# A nanobody against a Lichenihabitans response regulator

The target is a response regulator from Lichenihabitans, possibly a single domain of it.

Target sequence: MDVRPTILVVDDEILLAEVACDIIDSAGMKAVFRRSIADALSYMAEHADNTVALFTDINLTSPMSGIELAVYVAEEWPHVAICVTSGISLDRPTRIPDKASFLTKPWRHEDILVFAETACGQPKAAG

Starting nanobody, numbered sequentially along the chain like the target: EVQLVESGGGTVQPGGSLRLSCEVSGTDIRIAIVGWDRQAPGKQRELVATIFPSGKTQYADSVKGRFAISRDKDKNTVYLEMNNLKPEDTAVYYCDVISRNPGSGVFYESWGQGTQVTVSS

Predicted structure:
């Protein structure tokens, strides 16, 4: 069984998500991809113990709906590191959780690697 | 199985108020992410307000301070109180519920059919 720490990637754009997943896999972590809030939450409800991070686009089913996912995950699974990405806004939205990092598209491979490696090396939930 | 019945839309003058209601059956709104989206003609759907199981609320910047989301657990109903309405608030408003199926444990999202809000002039 694959016991690598999992990073959940949530984006409705398949090509960008595949790039992010490939980067995560190359760093020795398991990438799991979902396209919607409901699917992401279903994954978390079953697999939260092995999931160390959420990497989500801010625009999912509807614009800004990734905020709903980020806030719910931050409250329900405090151990999960969160990164919110956007191609629409240059400024960090005030509505995302305080602990979440914010990354403007296009992101670099290094940005994803740093987030993923930091999440795997961060055992404390309160950050 | 989750059903959403929206009501309370209508036509008002600028500066007016409306209260939208979303009566939910098939899930407990206290343990769901519940909110309102809107879509104006020719524009993308926009998240307006959300209330989380914890009771935390979030609002779009364009409505902050004018709109208030709330819920009534006894009626399993979500409300959006809209005050100081502006022409740019004209849109179809949709109730949105993200809930967990009690049998399977799987999350799913349900949407209402929408209710029209028109702010004339």
């Amino acid at each position: 069984m694959d016991v690598r720490p999992t990073i959940l990637v949530v984006d409705d754009e398949i090509l960008l998500a595949e790039v992010a997943c490939d980067i995560i896999d190359s760093a020795g972590m398991k990438a799991v991809f979902r396209r919607s809030i409901a699917d992401a939450l279903s994954y978390m409800a079953e697999h939260a113990d092995n999931t160390v991070a959420l990497f989500t686009d801010i625009n999912l089913t509807s614009p800004m709906s990734g905020i709903e996912l980020a806030v719910y995950v931050a409250e329900e699974w405090p151990h999960v590191a969160i990164c919110v990405t956007s191609g629409i806004s240059l400024d960090r939205p005030t509505r995302i959780p305080d602990k979440a990092s914010f990354l403007t598209k296009p992101w670099r491979h290094e940005d994803i690697l740093v987030f993923a490696e930091t999440a795997c090396g961060q055992p404390k939930a309160a950050g | 199985e989750v059903q959403l019945v929206e009501s309370g839309g209508g036509t008002v003058q600028p500066g007016g108020s409306l209260r939208l209601s979303c009566e939910v059956s098939g899930t407990d709104i206290r343990i769901a992410i519940v909110g309102w989206d809107r879509q104006a003609p020719g524009k993308q759907r926009e998240l307006v307000a959300t209330i989380f199981p914890s009771g935390k609320t979030q609002y779009a910047d364009s409505v902050k301070g004018r709109f208030a989301i709330s819920r009534d657990k006894d009626k399993n109903t979500v409300y959006l109180e809209m005050n100081n309405l502006k022409p740019e608030d004209t849109a179809v408003y949709y109730c949105d519920v993200i809930s967990r199926n009690p049998g399977s444990g799987v999350f799913y999202e349900s949407w209402g059919q929408g209710t029209q809000v028109t702010v004339s002039s």

All structures and binding effects here are computed predictions, which only experiments could confirm.

## CDR1 and CDR3

The starting design is the first reference. Its Ile33 rests against target Glu68 and Tyr72, and its Val106 grazes target Ser42. What verdict would you give I33K with V106T?

Prediction: Very unfavourable; binding drops sharply, and the reference stays. The mutant cannot be placed reliably on the target. Lysine might seem to suit Glu68, but losing a compact hydrophobic side chain beside Tyr72 may cost more. Neither swap is tested alone.

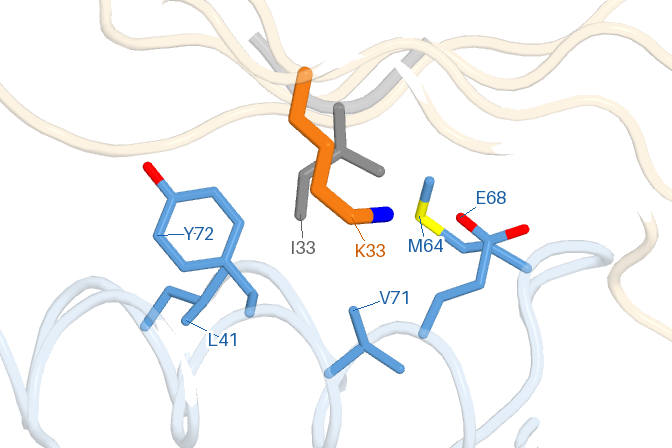
I33K near target Met64, Glu68 and Tyr72, with the old side chain gray, the new one orange and target residues blue. Only one of the repeated predictions is pictured each time, with dashes for its possible hydrogen bonds; some don't hold up in repeat predictions, and the text doesn't count them.

Binder Phe107 lies against target Ala38 and Leu41, with a backbone hydrogen bond to Ser42. Binder Tyr59 only brushes target Arg95. If we introduce Y59V and F107H, should we expect improvement?

Prediction: No, expect a steep decline. The nanobody docks differently, with His107 against target Ile58 and Val59 making no lasting contact. The smaller, more polar histidine is plausibly a poor match for the nonpolar helical patch.

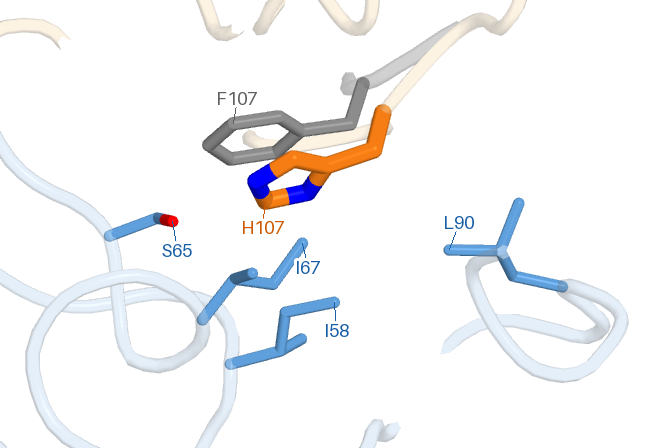
F107H near target Ile58, Ser65 and Ile67, with the reference laid onto the mutant's pose.

Binder Arg100 lightly touches target Ala45, near the patch that Phe107 covers. Assess whether R100L with F107I damages binding.

Prediction: It does; binding suffers badly. No dependable pose emerges. Isoleucine is hydrophobic but lacks a broad, flat ring, so shape may matter here, although R100L could share the blame.

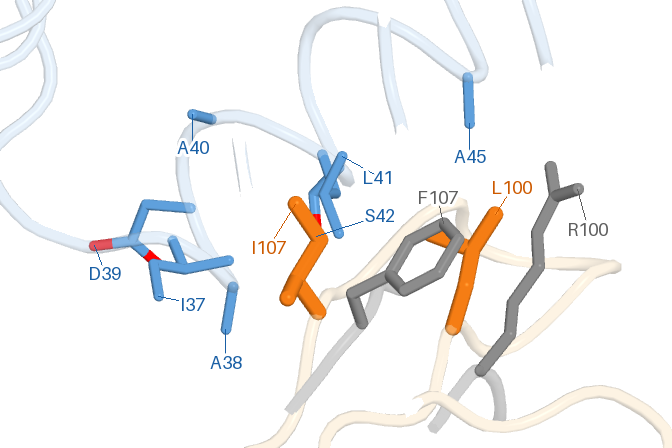
F107I and R100L near target Ala38, Leu41, Ser42 and Ala45, with the mutant laid onto the reference pose.

## CDR2 and CDR3

Binder Thr50 sits against target Glu68 and hydrogen-bonds to it, while Phe107 covers target Ala38 and Leu41. Does T50I with F107L leave binding unchanged?

Prediction: No, binding falls a long way. The mutant's placement is uncertain. It gives up both a hydroxyl suited to the glutamate and the aromatic ring, and either loss could matter.

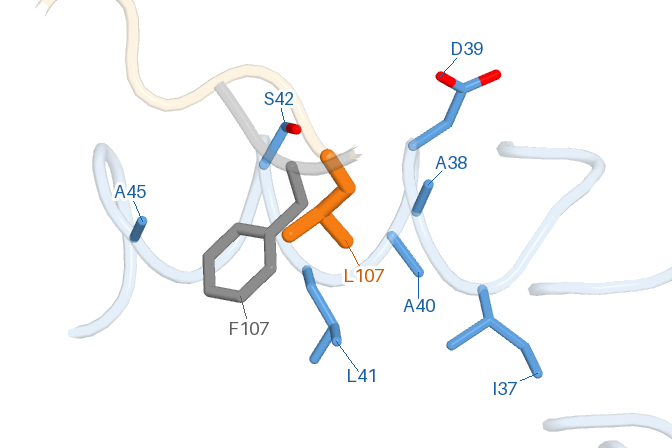
F107L near target Ala38, Leu41 and Ser42, with the mutant laid onto the reference pose.

Binder Ser54 hydrogen-bonds to target Glu75, and binder Ile98 leans on target Ile37. Predict the consequence of S54L with I98K for target engagement.

Prediction: Probably much weaker engagement. No binding arrangement is well supported. Both swaps appear to mismatch their partners, since leucine cannot hydrogen-bond to a carboxylate and lysine brings charge to a hydrophobic contact.

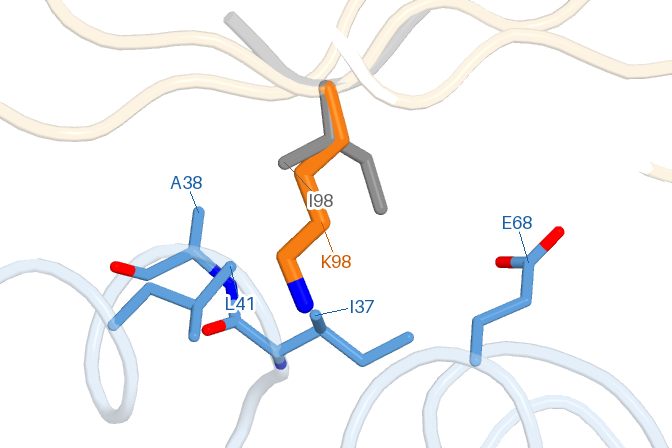
I98K near target Ile37, Ala38 and Leu41, with the mutant laid onto the reference pose.

Binder Val106 skims target Ser42, and its neighbour Phe107 holds the Ala38 and Leu41 patch. What verdict would you give V106A with F107E?

Prediction: Strongly unfavourable; binding goes well down. In a different pose, Ala106 meets target Ile88 and Glu107 hydrogen-bonds to target Ser65. A carboxylate is costly to bury against nonpolar residues, which may explain why the original site is abandoned.

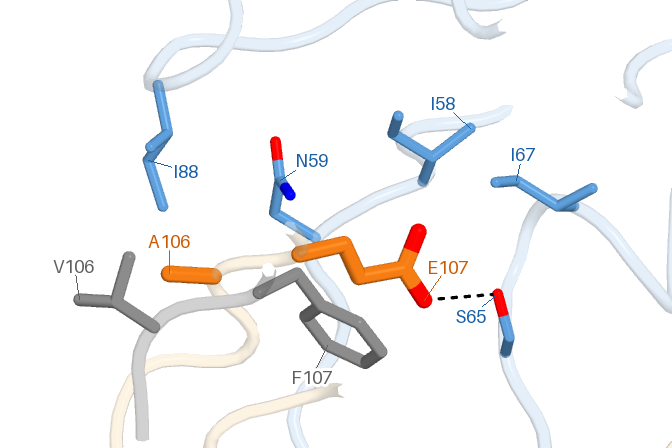
F107E and V106A near target Ser65 and Ile88, with the reference laid onto the mutant's pose.

Binder Lys56 forms a salt bridge with target Glu75, and binder Glu109 has glancing contact with target Ala38 and Thr61. Should we expect K56L with E109D to improve the binder?

Prediction: No, expect a decline. The pose changes, putting Leu56 against target Glu68 and Tyr72 and letting Asp109 hydrogen-bond to target Thr94. The salt bridge is gone, but with two swaps and a shifted pose, that need not be the cause.

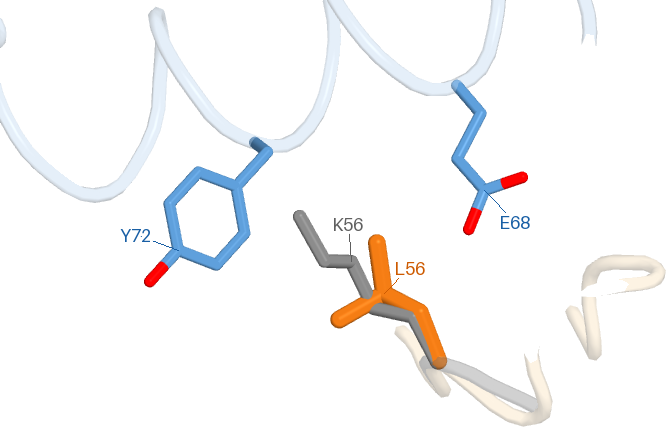
K56L near target Glu68 and Tyr72, with the reference laid onto the mutant's pose.

Binder Ile98 and Phe107 together cover target Ile37, Ala38 and Leu41. Assess whether I98M with F107M damages binding.

Prediction: It does; binding suffers heavily. The nanobody settles differently, with Met98 on target Ile67 and Pro93, and Met107 on target Ile58, Met64 and Ile88. Flexible methionines find other hydrophobic partners but seem unable to replace the fit of the stiffer originals.

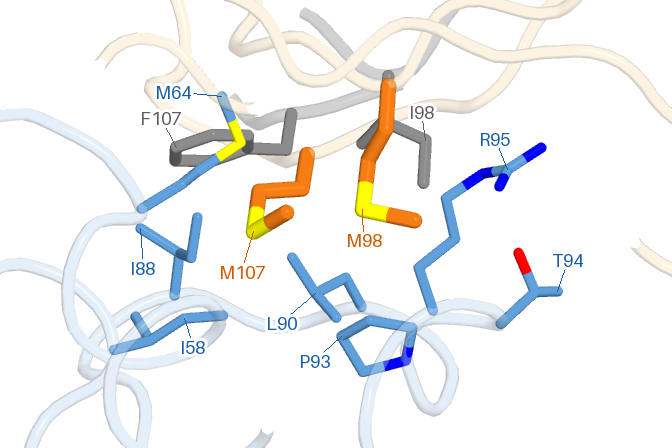
F107M and I98M near target Ile58, Met64, Ile88 and Pro93, with the reference laid onto the mutant's pose.

Binder Thr50 donates its hydrogen bond to target Glu68, and Phe107 contacts target Ala38, Leu41 and Ser42. Does T50L with F107Y leave binding unchanged?

Prediction: No, binding goes down, though less than with the other replacements of Phe107. Tyr107 keeps the patch and the backbone bond and adds a hydrogen bond to target Tyr72. Leu50 touches target Met64 and Glu68 but cannot hydrogen-bond to the glutamate. The ring probably preserves the pose, while the cost could come from the lost threonine or from accommodating the tyrosine hydroxyl.

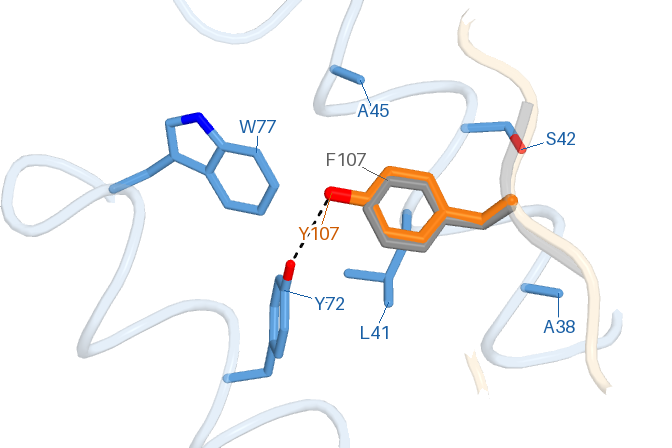
F107Y near target Ala38, Leu41, Ser42 and Tyr72.

Binder Gln58 lies along target Arg95 and hydrogen-bonds to its backbone. Binder Gly103 has no persistent target contact. Predict the consequence of Q58R with G103R.

Prediction: Probably stronger engagement, and this mutant becomes the reference. Arg58 loses the backbone bond but forms a salt bridge with target Glu68 and lies against Ile67 and Arg95. That pairing likely outweighs the like charge of Arg95. Arg103 finds no stable partner, although an indirect contribution on this acidic target is possible.

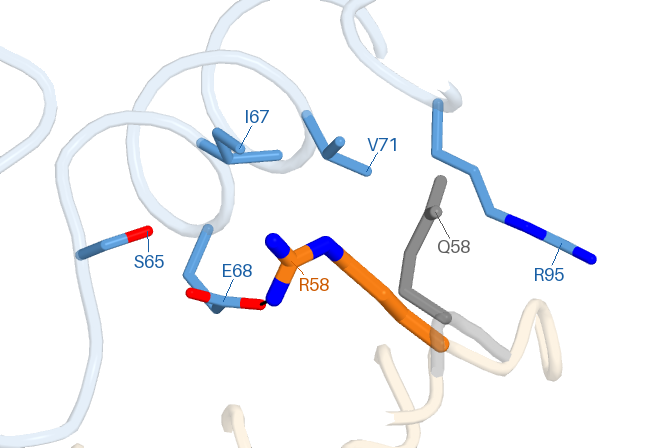
Q58R near target Ile67, Glu68 and Arg95.

## The rim of the interface

Binder Thr57 makes no sustained contact, and binder Tyr108 just reaches target Ala38. What verdict would you give T57S with Y108F?

Prediction: Neutral; binding is about flat, and neither swap is kept. Ser57 stays off the target and Phe108 still grazes Ala38. The methyl and hydroxyl groups removed seem to contribute little.

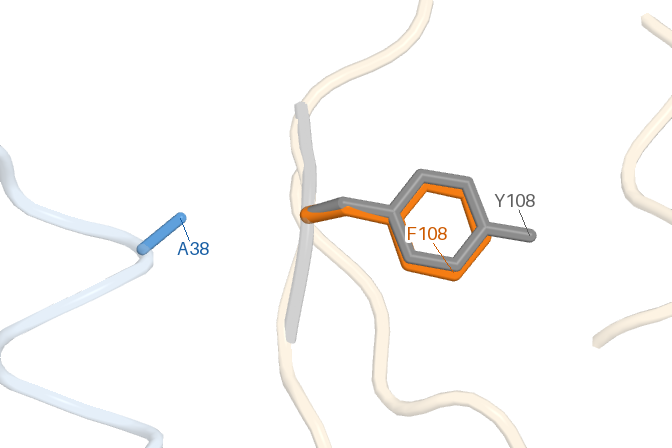
Y108F near target Ala38.

## CDR1 and CDR2

Binder Gly35 is in faint contact with target Met64, while binder Phe52 rests on target Glu68 and Val71. If we introduce G35Q and F52T, should we expect improvement?

Prediction: No, expect no meaningful change, so the reference stays. Gln35 presses on Met64 and hydrogen-bonds to the backbone of target Pro63, and Thr52 hydrogen-bonds to target Glu75. Binder Ala32 and Trp111 pick up target Tyr72 and Pro63 respectively, while binder Leu47 lets go of Glu68. The gains apparently offset the lost ring.

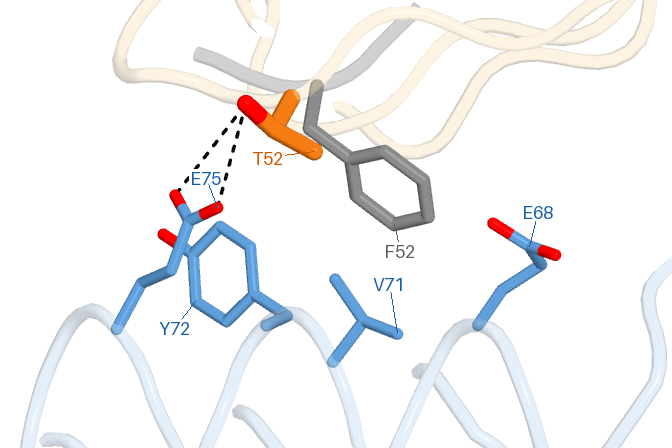
F52T near target Glu68, Val71, Tyr72 and Glu75.

In the current reference, binder Ile33 touches target Met64 and Tyr72, and binder Pro53 also lies on Tyr72. Assess whether I33W with P53T damages binding.

Prediction: It does; binding suffers greatly. The mutant has no convincing placement. Tryptophan may be too bulky here, and removing proline may loosen CDR2, so both supports for Tyr72 are disturbed at once.

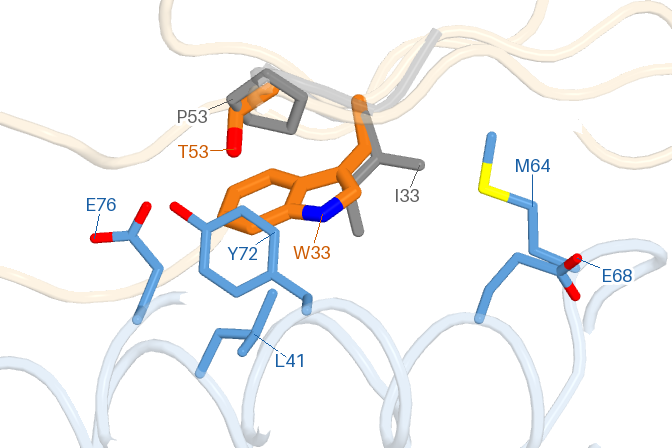
I33W and P53T near target Met64, Glu68 and Tyr72, with the mutant laid onto the reference pose.

Binder Val34 has marginal contact with target Met64, and Lys56 pairs with target Glu75. Does V34L with K56Y leave binding unchanged?

Prediction: No, binding goes up, and this mutant becomes the reference. Tyr56 gives up the salt bridge and rests on target Val71. Leu34 remains marginal, while binder Thr50 gains contact with Met64. The salt bridge therefore looks dispensable. A ring may cover Val71 better than the leucine tried earlier, but the accompanying swaps and references differ, and V34L may contribute.

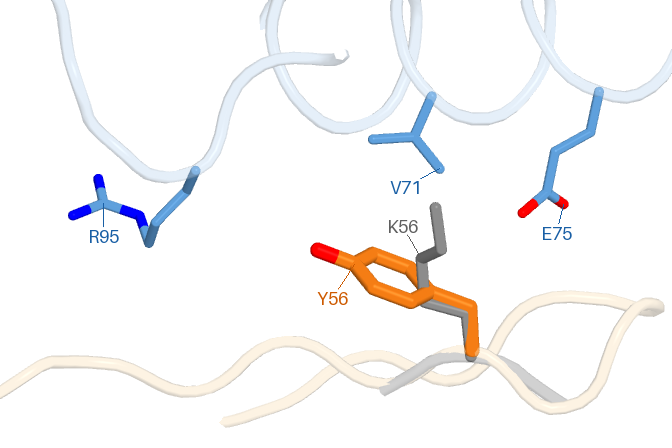
K56Y near target Val71, Glu75 and Arg95.

Binder Phe52 now spans target Glu68, Val71 and Tyr72. Binder Arg58 pairs with Glu68 and lies along target Ile67 and Arg95. Predict the consequence of F52Y with R58S.

Prediction: Probably far weaker engagement, and the reference stays. In an altered pose, Tyr52 keeps Glu68 and Val71 but loses Tyr72, and Ser58 hydrogen-bonds to target Glu75. Losing arginine's reach and charge is a likely cause, though the added hydroxyl at 52 may also interfere.

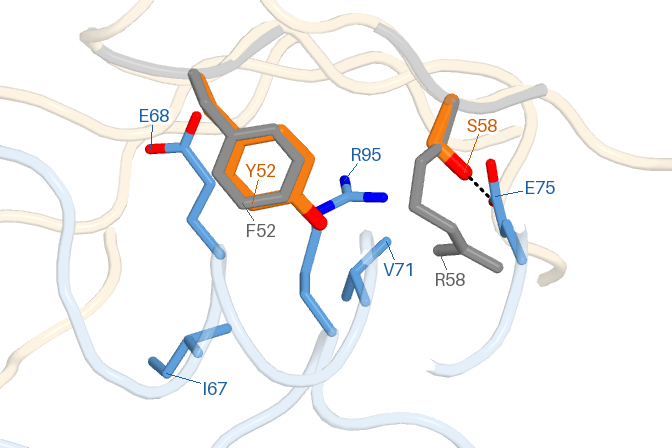
F52Y and R58S near target Glu68, Val71, Glu75 and Arg95, with the reference laid onto the mutant's pose.

## What this target wants

The best design carries V34L, K56Y, Q58R and G103R. It is predicted to bind much better than the start, with a confidently modelled interface.

Final sequence: EVQLVESGGGTVQPGGSLRLSCEVSGTDIRIAILGWDRQAPGKQRELVATIFPSGYTRYADSVKGRFAISRDKDKNTVYLEMNNLKPEDTAVYYCDVISRNPRSGVFYESWGQGTQVTVSS

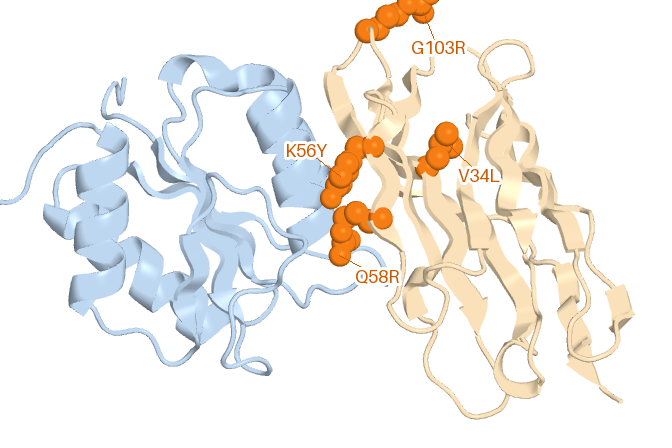
The final complex, with the target pale blue, the binder pale orange and side chains that differ from the start as orange spheres.

The predictions favour phenylalanine at binder position 107, against target Ala38, Leu41, Ser42 and Tyr72. They also favour compact hydrophobic residues around it: Ile98 on target Ile37 and Met64, and Ile33 and Pro53 on target Tyr72. Binder framework residues Asp37, Arg45 and Leu47 enclose target Pro63.

Along the target helix from Ile67 to Glu75, the preferred binder mixes polar and aromatic groups. Thr50 and Arg58 serve Glu68, Ser54 serves Glu75, and Tyr56 and Phe52 cover Val71. Position 52 also tolerates threonine when paired with Gln35, and rim positions 57 and 108 accept conservative swaps.

The predictions argue against nonaromatic or polar replacements at 107, lysine at 33 or 98, great bulk at 33, loss of the hydroxyls at 50 and 54, and a short side chain at 58. Since every mutant carries two swaps, these single-position preferences remain inferences.